# Tuning a minibinder against a streptococcal LXG toxin

The target is a T7SS effector LXG polymorphic toxin from Streptococcus, or possibly one domain of it.

Target sequence: MGYKIKFDDITSLQISTQTTIGSWGESVSSLNTAMSGFINDPNLQGQAVTSIRTYLSEVHGTFLQTLINLMNDYSLVSCFIRMVIIT

Starting binder sequence: MLEEAKEELDKLIEEAEELKDADEKLNKVFAEIEKIVEEDEDEDLEDAVEEVEDANDDAKDDLEDIDDFIELIKAMKEAIEEEEEE

Computed backbone of the complex, before any changes:
Amino acid sequence: MGYKIKFDDITSLQISTQTTIGSWGESVSSLNTAMSGFINDPNLQGQAVTSIRTYLSEVHGTFLQTLINLMNDYSLVSCFIRMVIIT
Amino acid sequence: MLEEAKEELDKLIEEAEELKDADEKLNKVFAEIEKIVEEDEDEDLEDAVEEVEDANDDAKDDLEDIDDFIELIKAMKEAIEEEEEE
Repeated sequence: MGYKIKFDDITSLQISTQTTIGSWGESVSSLNTAMSGFINDPNLQGQAVTSIRTYLSEVHGTFLQTLINLMNDYSLVSCFIRMVIIT
Repeated sequence: MLEEAKEELDKLIEEAEELKDADEKLNKVFAEIEKIVEEDEDEDLEDAVEEVEDANDDAKDDLEDIDDFIELIKAMKEAIEEEEEE
């Protein structure tokens, strides 16, 4: 019971963290699409547009890459932890 | 093998902290963008920026639980540490 409860606790935590990361992926993907849409819209012109695009370009790739790195490493850790639990 | 699992969980905590920092930088960028939009009386620009701001607000709401994610990862690490006693 106690030993098995610890395994169940880890499984519950993995489900919670997986759900959280999935939600972040969806929201951040939508944001990335919106930023790319602004950056690439040929109908937008002017000094203000150029300034805004510069700001968005400075952060949009780095923010997305940071989340992708987290999601990839989470997937590896989740598989690794499942292997440890099985043994 | 359990030590390797704990090291990878520590890496996830570091990456979540980096995501938190990246989110803060993004918020500063949008603050500067809002200043540009307010100073420029271009309605088409304002509408275009609003679409990006709405998407950012949704993402920001989801990322509010980064600290909770970090605590969940720490809880996994503690559960694994208790397993090592056996």

All structures and binding effects here are model predictions, and experiments might show something different.

## Trial 1

Binder A22, in the first helix, rests against target F63. Does A22->L damage binding?

It doesn't; predicted binding holds steady. Leucine also reaches target T62 and T66, but contacts slip elsewhere, perhaps cancelling the gain. The starting sequence remains the working design.

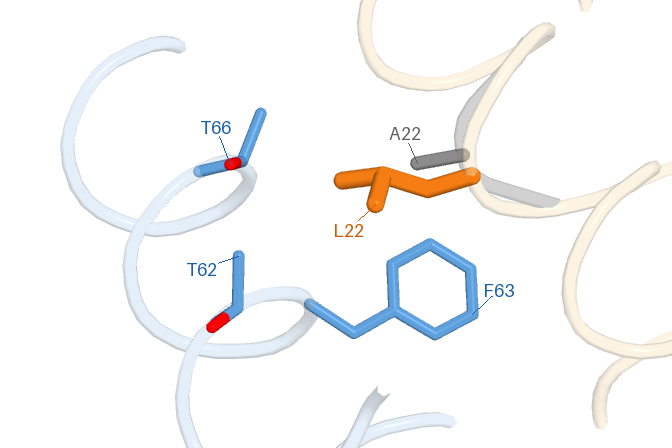
A22->L beside target T62, F63 and T66, with the old side chain gray, the new one orange and target residues blue. Dashes in these pictures mark polar contacts in a single prediction; the text follows the consensus of the predictions, so the two can differ.

## Trial 2

In the binder's second helix, L45 touches target F38 and I52, A55 meets target L31, and F69 lies against target T17, T20, I21 and W24. Does L45->E + A55->V + F69->Y make a weaker binder?

Yes, a far weaker one in the prediction, so it is dropped. The variant has no reliable placement on the target. Putting a charge into a hydrophobic patch is a plausible cause, but the three substitutions cannot be separated.

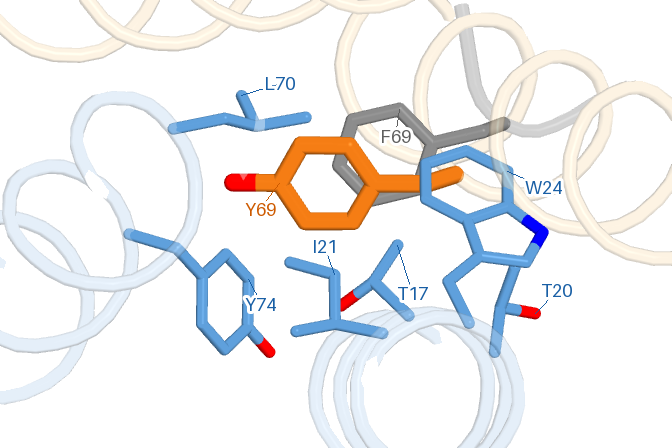
F69->Y, overlaid on the earlier design's pose, among target T17, T20, I21 and W24.

## Trial 3

Binder L2 touches target V84, while D65 only grazes target T20 and W24. What does L2->Q + D65->N do to binding?

It leaves predicted binding about the same and is not kept. Glutamine retains the V84 contact, and asparagine hydrogen-bonds to target W24. An added hydrogen bond need not bring a net gain.

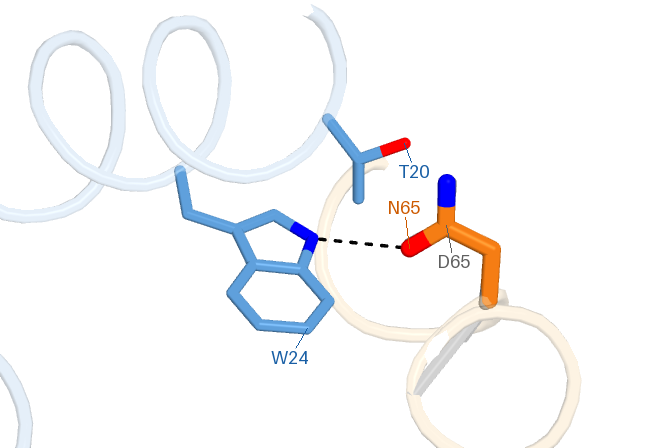
D65->N beside target T20 and W24.

## Trial 4

Binder L12 sits against target D73, Y74 and V77, D23 brushes target F63, and E53 has no lasting partner on the target. Would L12->V + D23->A + E53->K outcompete the working design?

Plausibly not; they are modelled as evenly matched, so nothing changes. Valine trades target V77 for L70, while the other two positions stay peripheral. The binder's K11 loses its salt bridge to target D73, possibly offset by new packing elsewhere.

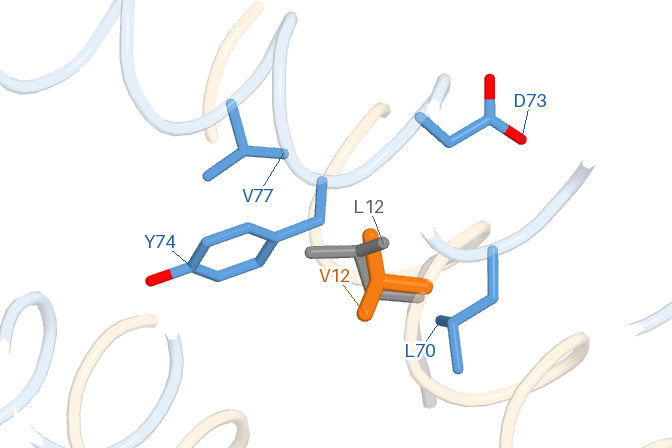
L12->V among target L70, D73, Y74 and V77.

## Trial 5

Binder L9 contacts target V77 and I81, and V29 contacts target Y55 and V59. Does L9->V + V29->W harm binding?

No, computed binding is stable, and the working design stays. The shorter valine only skims target V77, while tryptophan adds target E58, so a loss and a gain may balance.

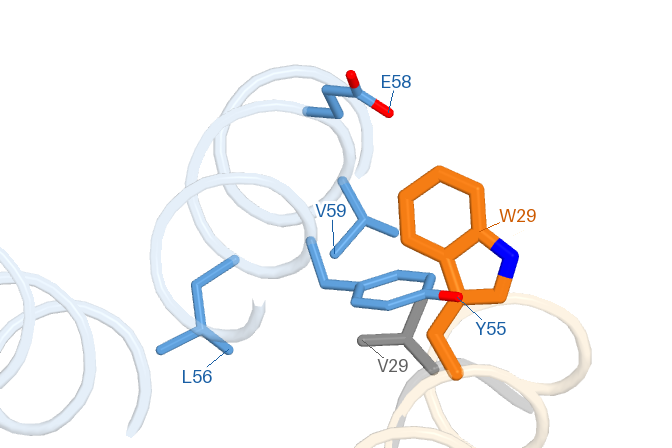
V29->W beside target Y55, L56, E58 and V59.

## Trial 6

Binder D65 lies at the fringe of target T20 and W24, and I80 touches target I81. Is the binder weaker with D65->F + I80->D?

Not weaker, just equivalent in the prediction, and neither substitution is retained. Phenylalanine settles on target T20, while aspartate makes no persistent contact. The packing at binder position 80 seems dispensable or compensated here.

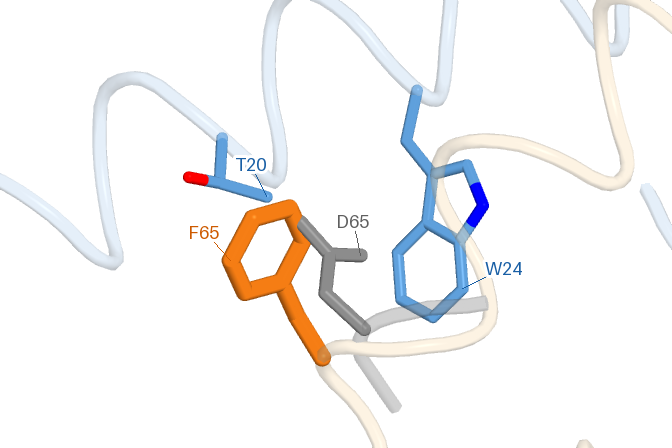
D65->F beside target T20 and W24.

## Trial 7

Binder L26, in the first helix, leans on target V59 and F63. How does L26->E affect binding?

It enhances predicted binding and enters the working design. Glutamate keeps target V59 and hydrogen-bonds to target H60, while binder F30 gains contacts with target M35 and L56. Glutamate probably suits this spot because its carbon stem can pack while its carboxylate engages the histidine, though the neighbouring packing may matter too.

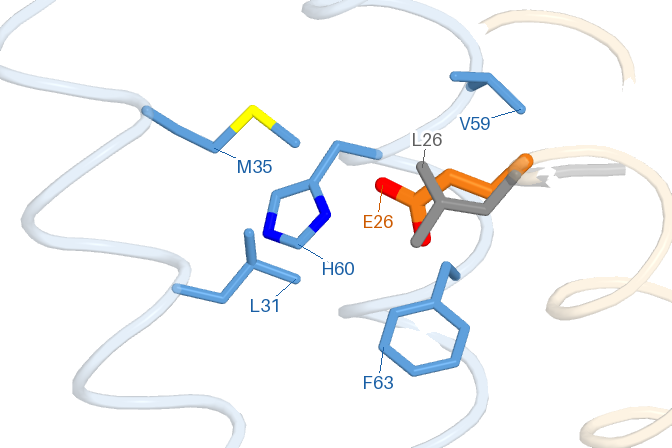
L26->E near target V59, H60 and F63.

## Trial 8

Binder A22 touches target F63, and F69 now spans target T17, T20, I21, W24 and Y74. Would A22->L + F69->T beat the working design to the target?

No, it is predicted to lose by a wide margin and is discarded. Leucine makes the same contacts as in trial 1, but threonine reaches only target W24. Since A22->L alone is neutral in that trial, losing the large aromatic ring is the likelier cause.

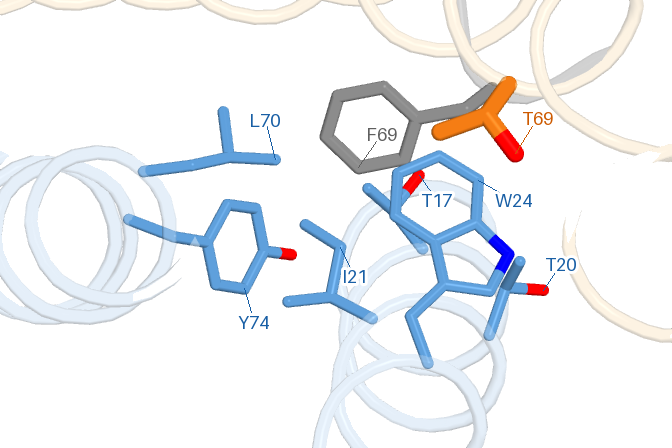
F69->T among target T17, T20, I21, W24 and Y74.

## Trial 9

Binder A5 meets target F80, and F69 fills the patch around target I21 and W24. Does A5->E + F69->L damage binding?

It does; modelled binding suffers, and the pair is rejected. Glutamate still touches target F80, while leucine holds target T17, I21 and W24 but misses T20 and Y74. Leucine may only partly replace the ring, although a charge beside F80 could also cost something.

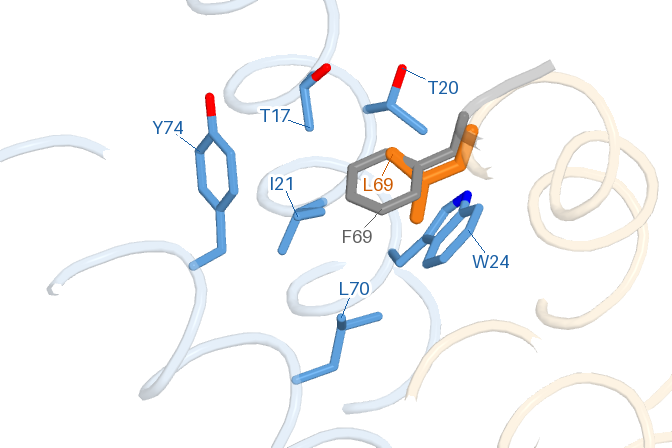
F69->L among target T17, T20, I21, W24 and Y74.

## Trial 10

Binder E4 touches target F80, L19 nestles among target W24, F63, T66 and L67, and E26 bonds to target H60. Does E4->R + L19->Y + E26->R give a weaker binder?

Yes, it is predicted to be weaker and is set aside. Binder R4 keeps its contact, but tyrosine loses target W24 and T66, and R26 leaves target V59 and H60 for F63. Either disruption could contribute.

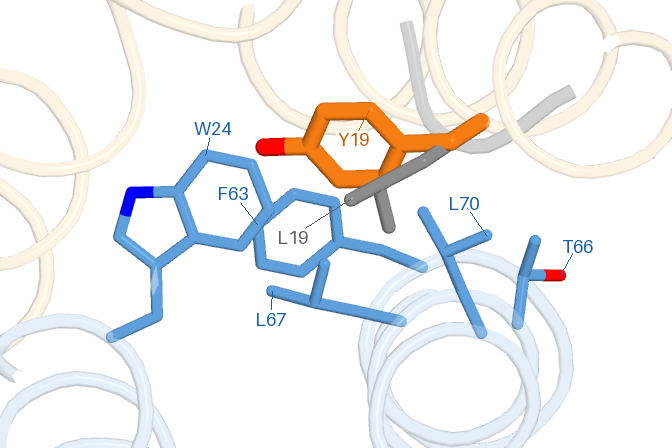
L19->Y among target W24, F63, T66 and L67.

## Trial 11

Near the turn between the binder's helices, D40 touches target A48, and L45 touches target F38, V49 and I52. What does D40->F + L45->F do to binding?

Computed binding is essentially unchanged, so the working design stands. Both rings keep the old contacts, and F45 adds target A48. However, binder I36 loses target A48, I52 and Y55, suggesting that the extra bulk displaces existing packing.

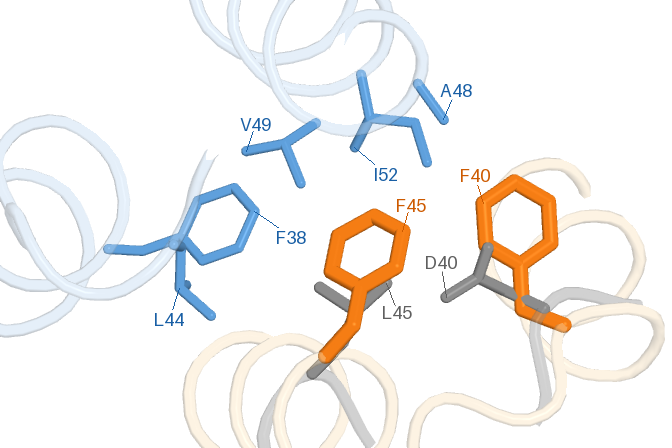
D40->F + L45->F near target F38, A48, V49 and I52.

## Trial 12

Binder F30 contacts target M35 and L56, L45 sits by target F38, and D62 hydrogen-bonds to target S23, S27 and, through backbone, W24. Would F30->L + L45->F + D62->I outcompete the working design?

No, it is expected to lose and goes no further. Binder F45 adds target L44, but L30 scarcely reaches target L56, and I62 loses the hydrogen bonds. As trial 11 tolerates F45, the other two substitutions are the stronger suspects.

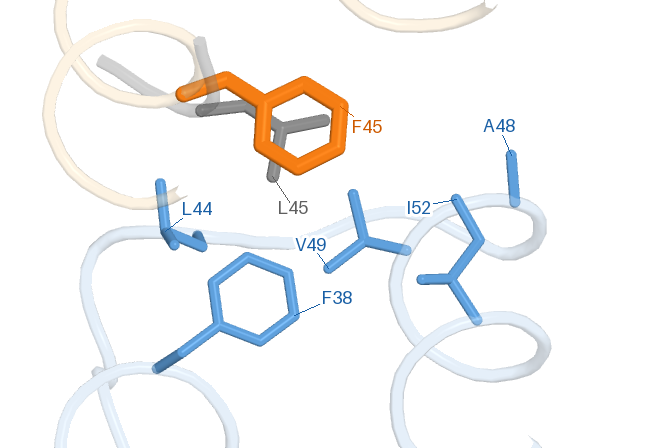
L45->F among target F38, L44, V49 and I52.

## Trial 13

Near the ends of the binder chain, E8 touches target V77, and E83 touches target Y3 and K6. Does E8->M + E83->M hurt binding?

It doesn't; predicted binding improves, and both substitutions join the working design. Binder M8 adds target F80, and M83 adds target F7 and I85. Flexible, nonpolar methionine probably suits these hydrophobic surfaces better than glutamate, though each substitution's share is unknown.

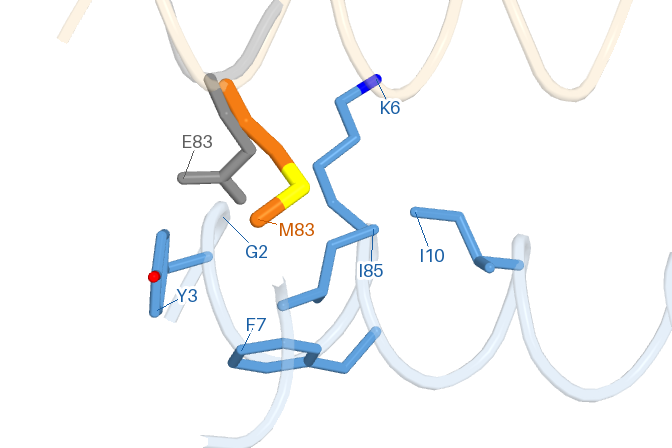
E83->M among target Y3, K6, F7 and I85.

## Trial 14

Binder D62, midway along the second helix, hydrogen-bonds to target S27 and has a backbone hydrogen bond with target W24. Does D62->I alone weaken the binder?

Yes, predicted binding is weaker, so aspartate stays. Isoleucine touches target W24 and L67, but its side chain cannot hydrogen-bond, and the link from binder E26 to target H60 disappears too. This site appears to need a polar partner, which also fits trial 12.

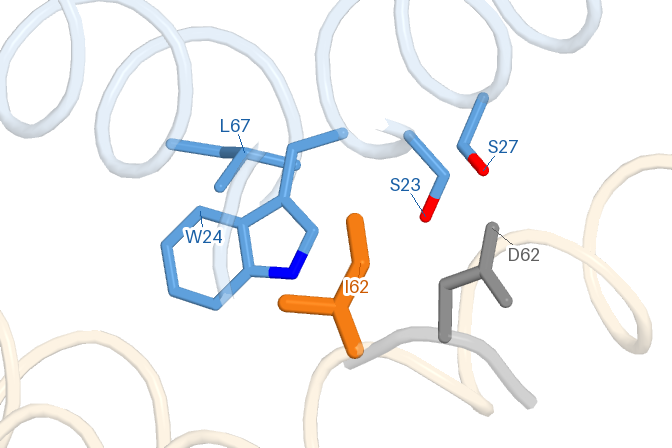
D62->I beside target S23, W24, S27 and L67.

## Trial 15

Binder L9 meets target V77 and I81, L45 meets target F38, V49 and I52, and L63 meets target W24 and F63. What happens to binding with L9->W + L45->F + L63->P?

Modelled binding is impaired, and the leucines stay. Tryptophan adds target Y74 and phenylalanine adds target A48, but proline has no lasting hold on the target. Proline also tends to disrupt helices, making it the likeliest cause, though it is not tested alone.

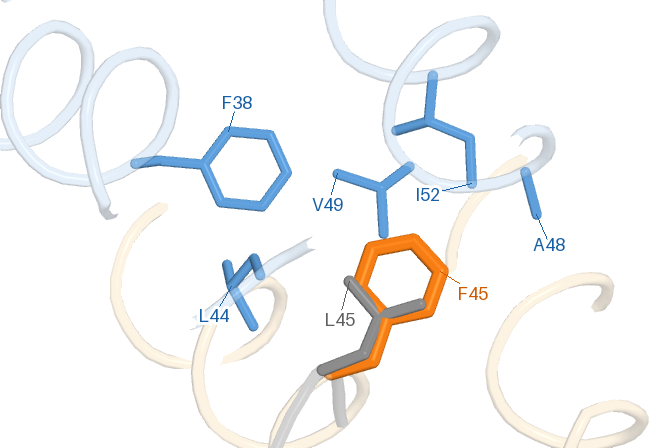
L45->F among target F38, A48, V49 and I52.

## Trial 16

Binder L45 again covers target F38, V49 and I52, and L63 covers target W24 and F63. Would L45->I + L63->I win against the working design?

No, it is predicted to lose and is left behind. Binder I63 keeps both partners, but I45 holds only target V49. Isoleucine is as large as leucine but branches nearer the backbone, so shape at position 45 may be the problem.

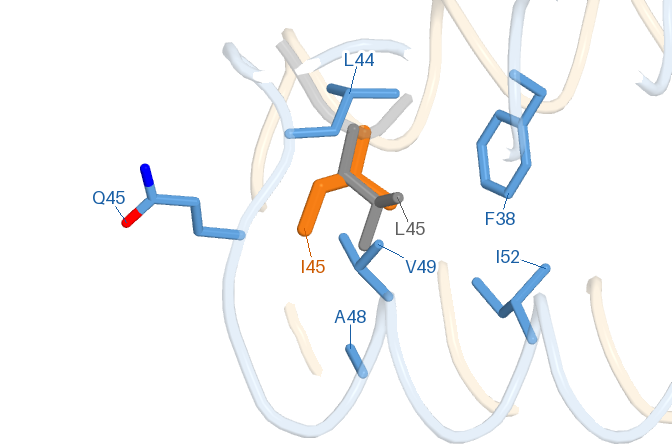
L45->I near target F38, L44, V49 and I52.

## Trial 17

Binder M8 touches target V77 and F80, E26 engages target V59 and H60, and M83 reaches target Y3, K6, F7 and I85. Does M8->F + E26->K + M83->R damage binding?

It doesn't; predicted binding stays level, and the working design is retained. Phenylalanine keeps both partners, lysine trades target H60 for F63, and arginine holds only target F7. The contacts don't explain the tie, which suggests that the H60 bond is not indispensable.

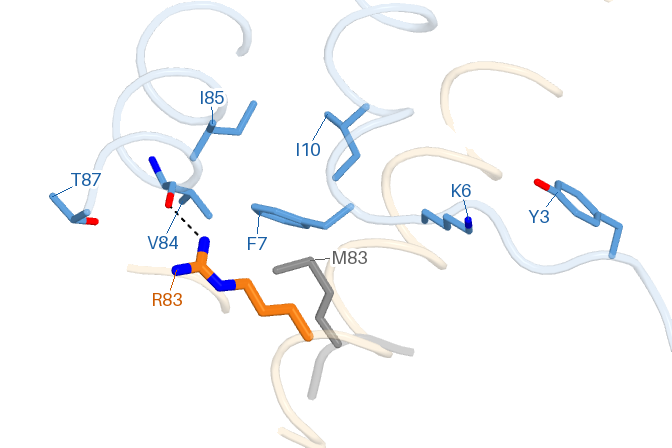
M83->R near target Y3, K6, F7 and I85.

## Trial 18

Binder A5 touches target F80, D23 touches target F63, and L72 lies along target L13, S16 and T17. Is A5->I + D23->A + L72->Y a weaker binder?

No, it is predicted to be stronger, and all three substitutions are carried forward. Isoleucine extends to target I81 and V84, while alanine and tyrosine keep their predecessors' partners. Fuller hydrophobic packing at binder position 5 is one plausible reason, but the broader tyrosine or the removal of a charge beside target F63 could also help.

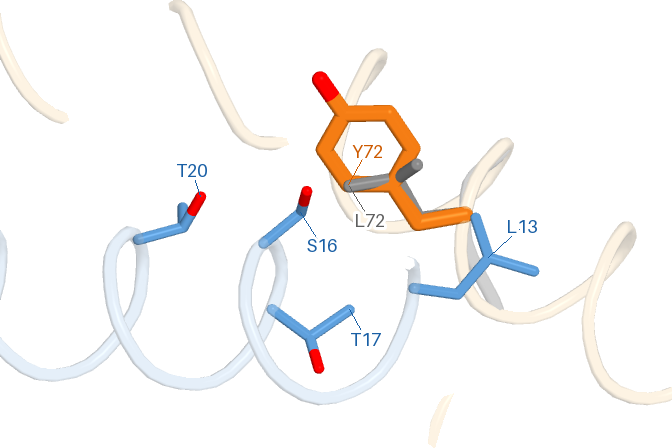
L72->Y beside target L13, S16, T17 and T20.

## Trial 19

Binder F30 rests on target M35 and L56, and M76 on target L13, Q14 and T17. What does F30->P + M76->A do to binding?

It impairs computed binding and is not adopted. Proline loses steady contact, and alanine only brushes target L13. Lost packing on both helices, perhaps with distortion from proline, probably accounts for the decline.

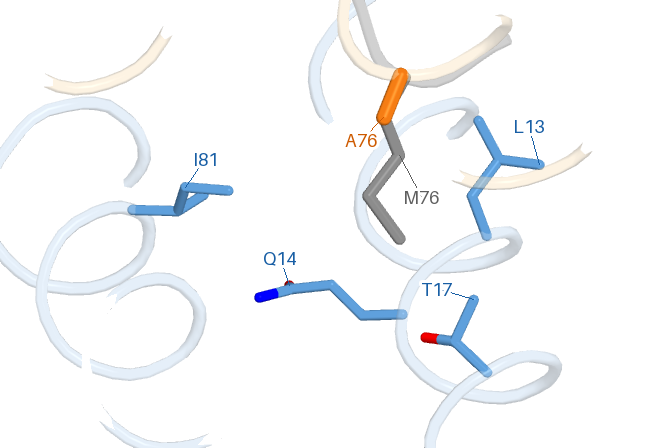
M76->A near target L13, Q14, T17 and I81.

## What this target wants from a binder

The best design comes from trial 18 and carries A5->I + E8->M + D23->A + L26->E + L72->Y + E83->M. It is predicted to bind far better than the start, with a confidently modelled interface.

Final binder sequence: MLEEIKEMLDKLIEEAEELKDAAEKENKVFAEIEKIVEEDEDEDLEDAVEEVEDANDDAKDDLEDIDDFIEYIKAMKEAIEEMEEE

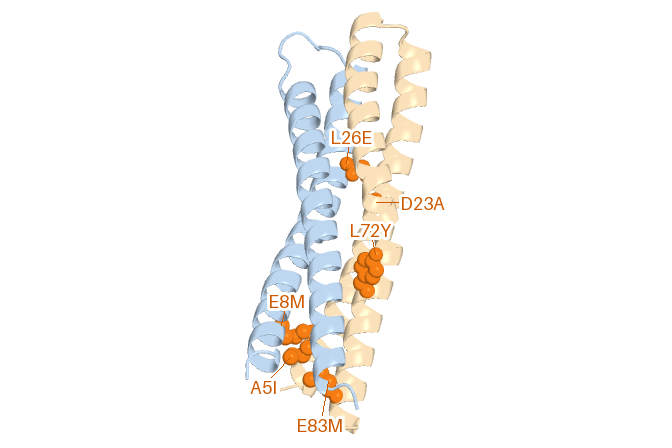
The final complex, with the target pale blue, the binder pale orange and side chains that differ from the start as orange spheres.

The predictions favor two unbroken helices presenting a long, mostly hydrophobic face. At its centre, binder F69 covers the target patch around I21 and W24, while binder L19 and L63 meet target W24 and F63. Binder F30, L45 and M76 extend that packing. Near the chain ends, the improved designs place nonpolar side chains at binder positions 5, 8 and 83, facing target F80 or F7. They also carry a tyrosine at 72 in the final step, though none of these is tested alone.

Polar side chains are favored at two binder sites: aspartate at 62, opposite target S23 and S27, and, less strictly, glutamate at 26, opposite target H60.

The predictions argue against isoleucine at binder position 62. With less certainty, since the substitutions come in groups, they also discourage shrinking binder F30, F69 or M76, putting glutamate or isoleucine at 45, and placing proline within either helix.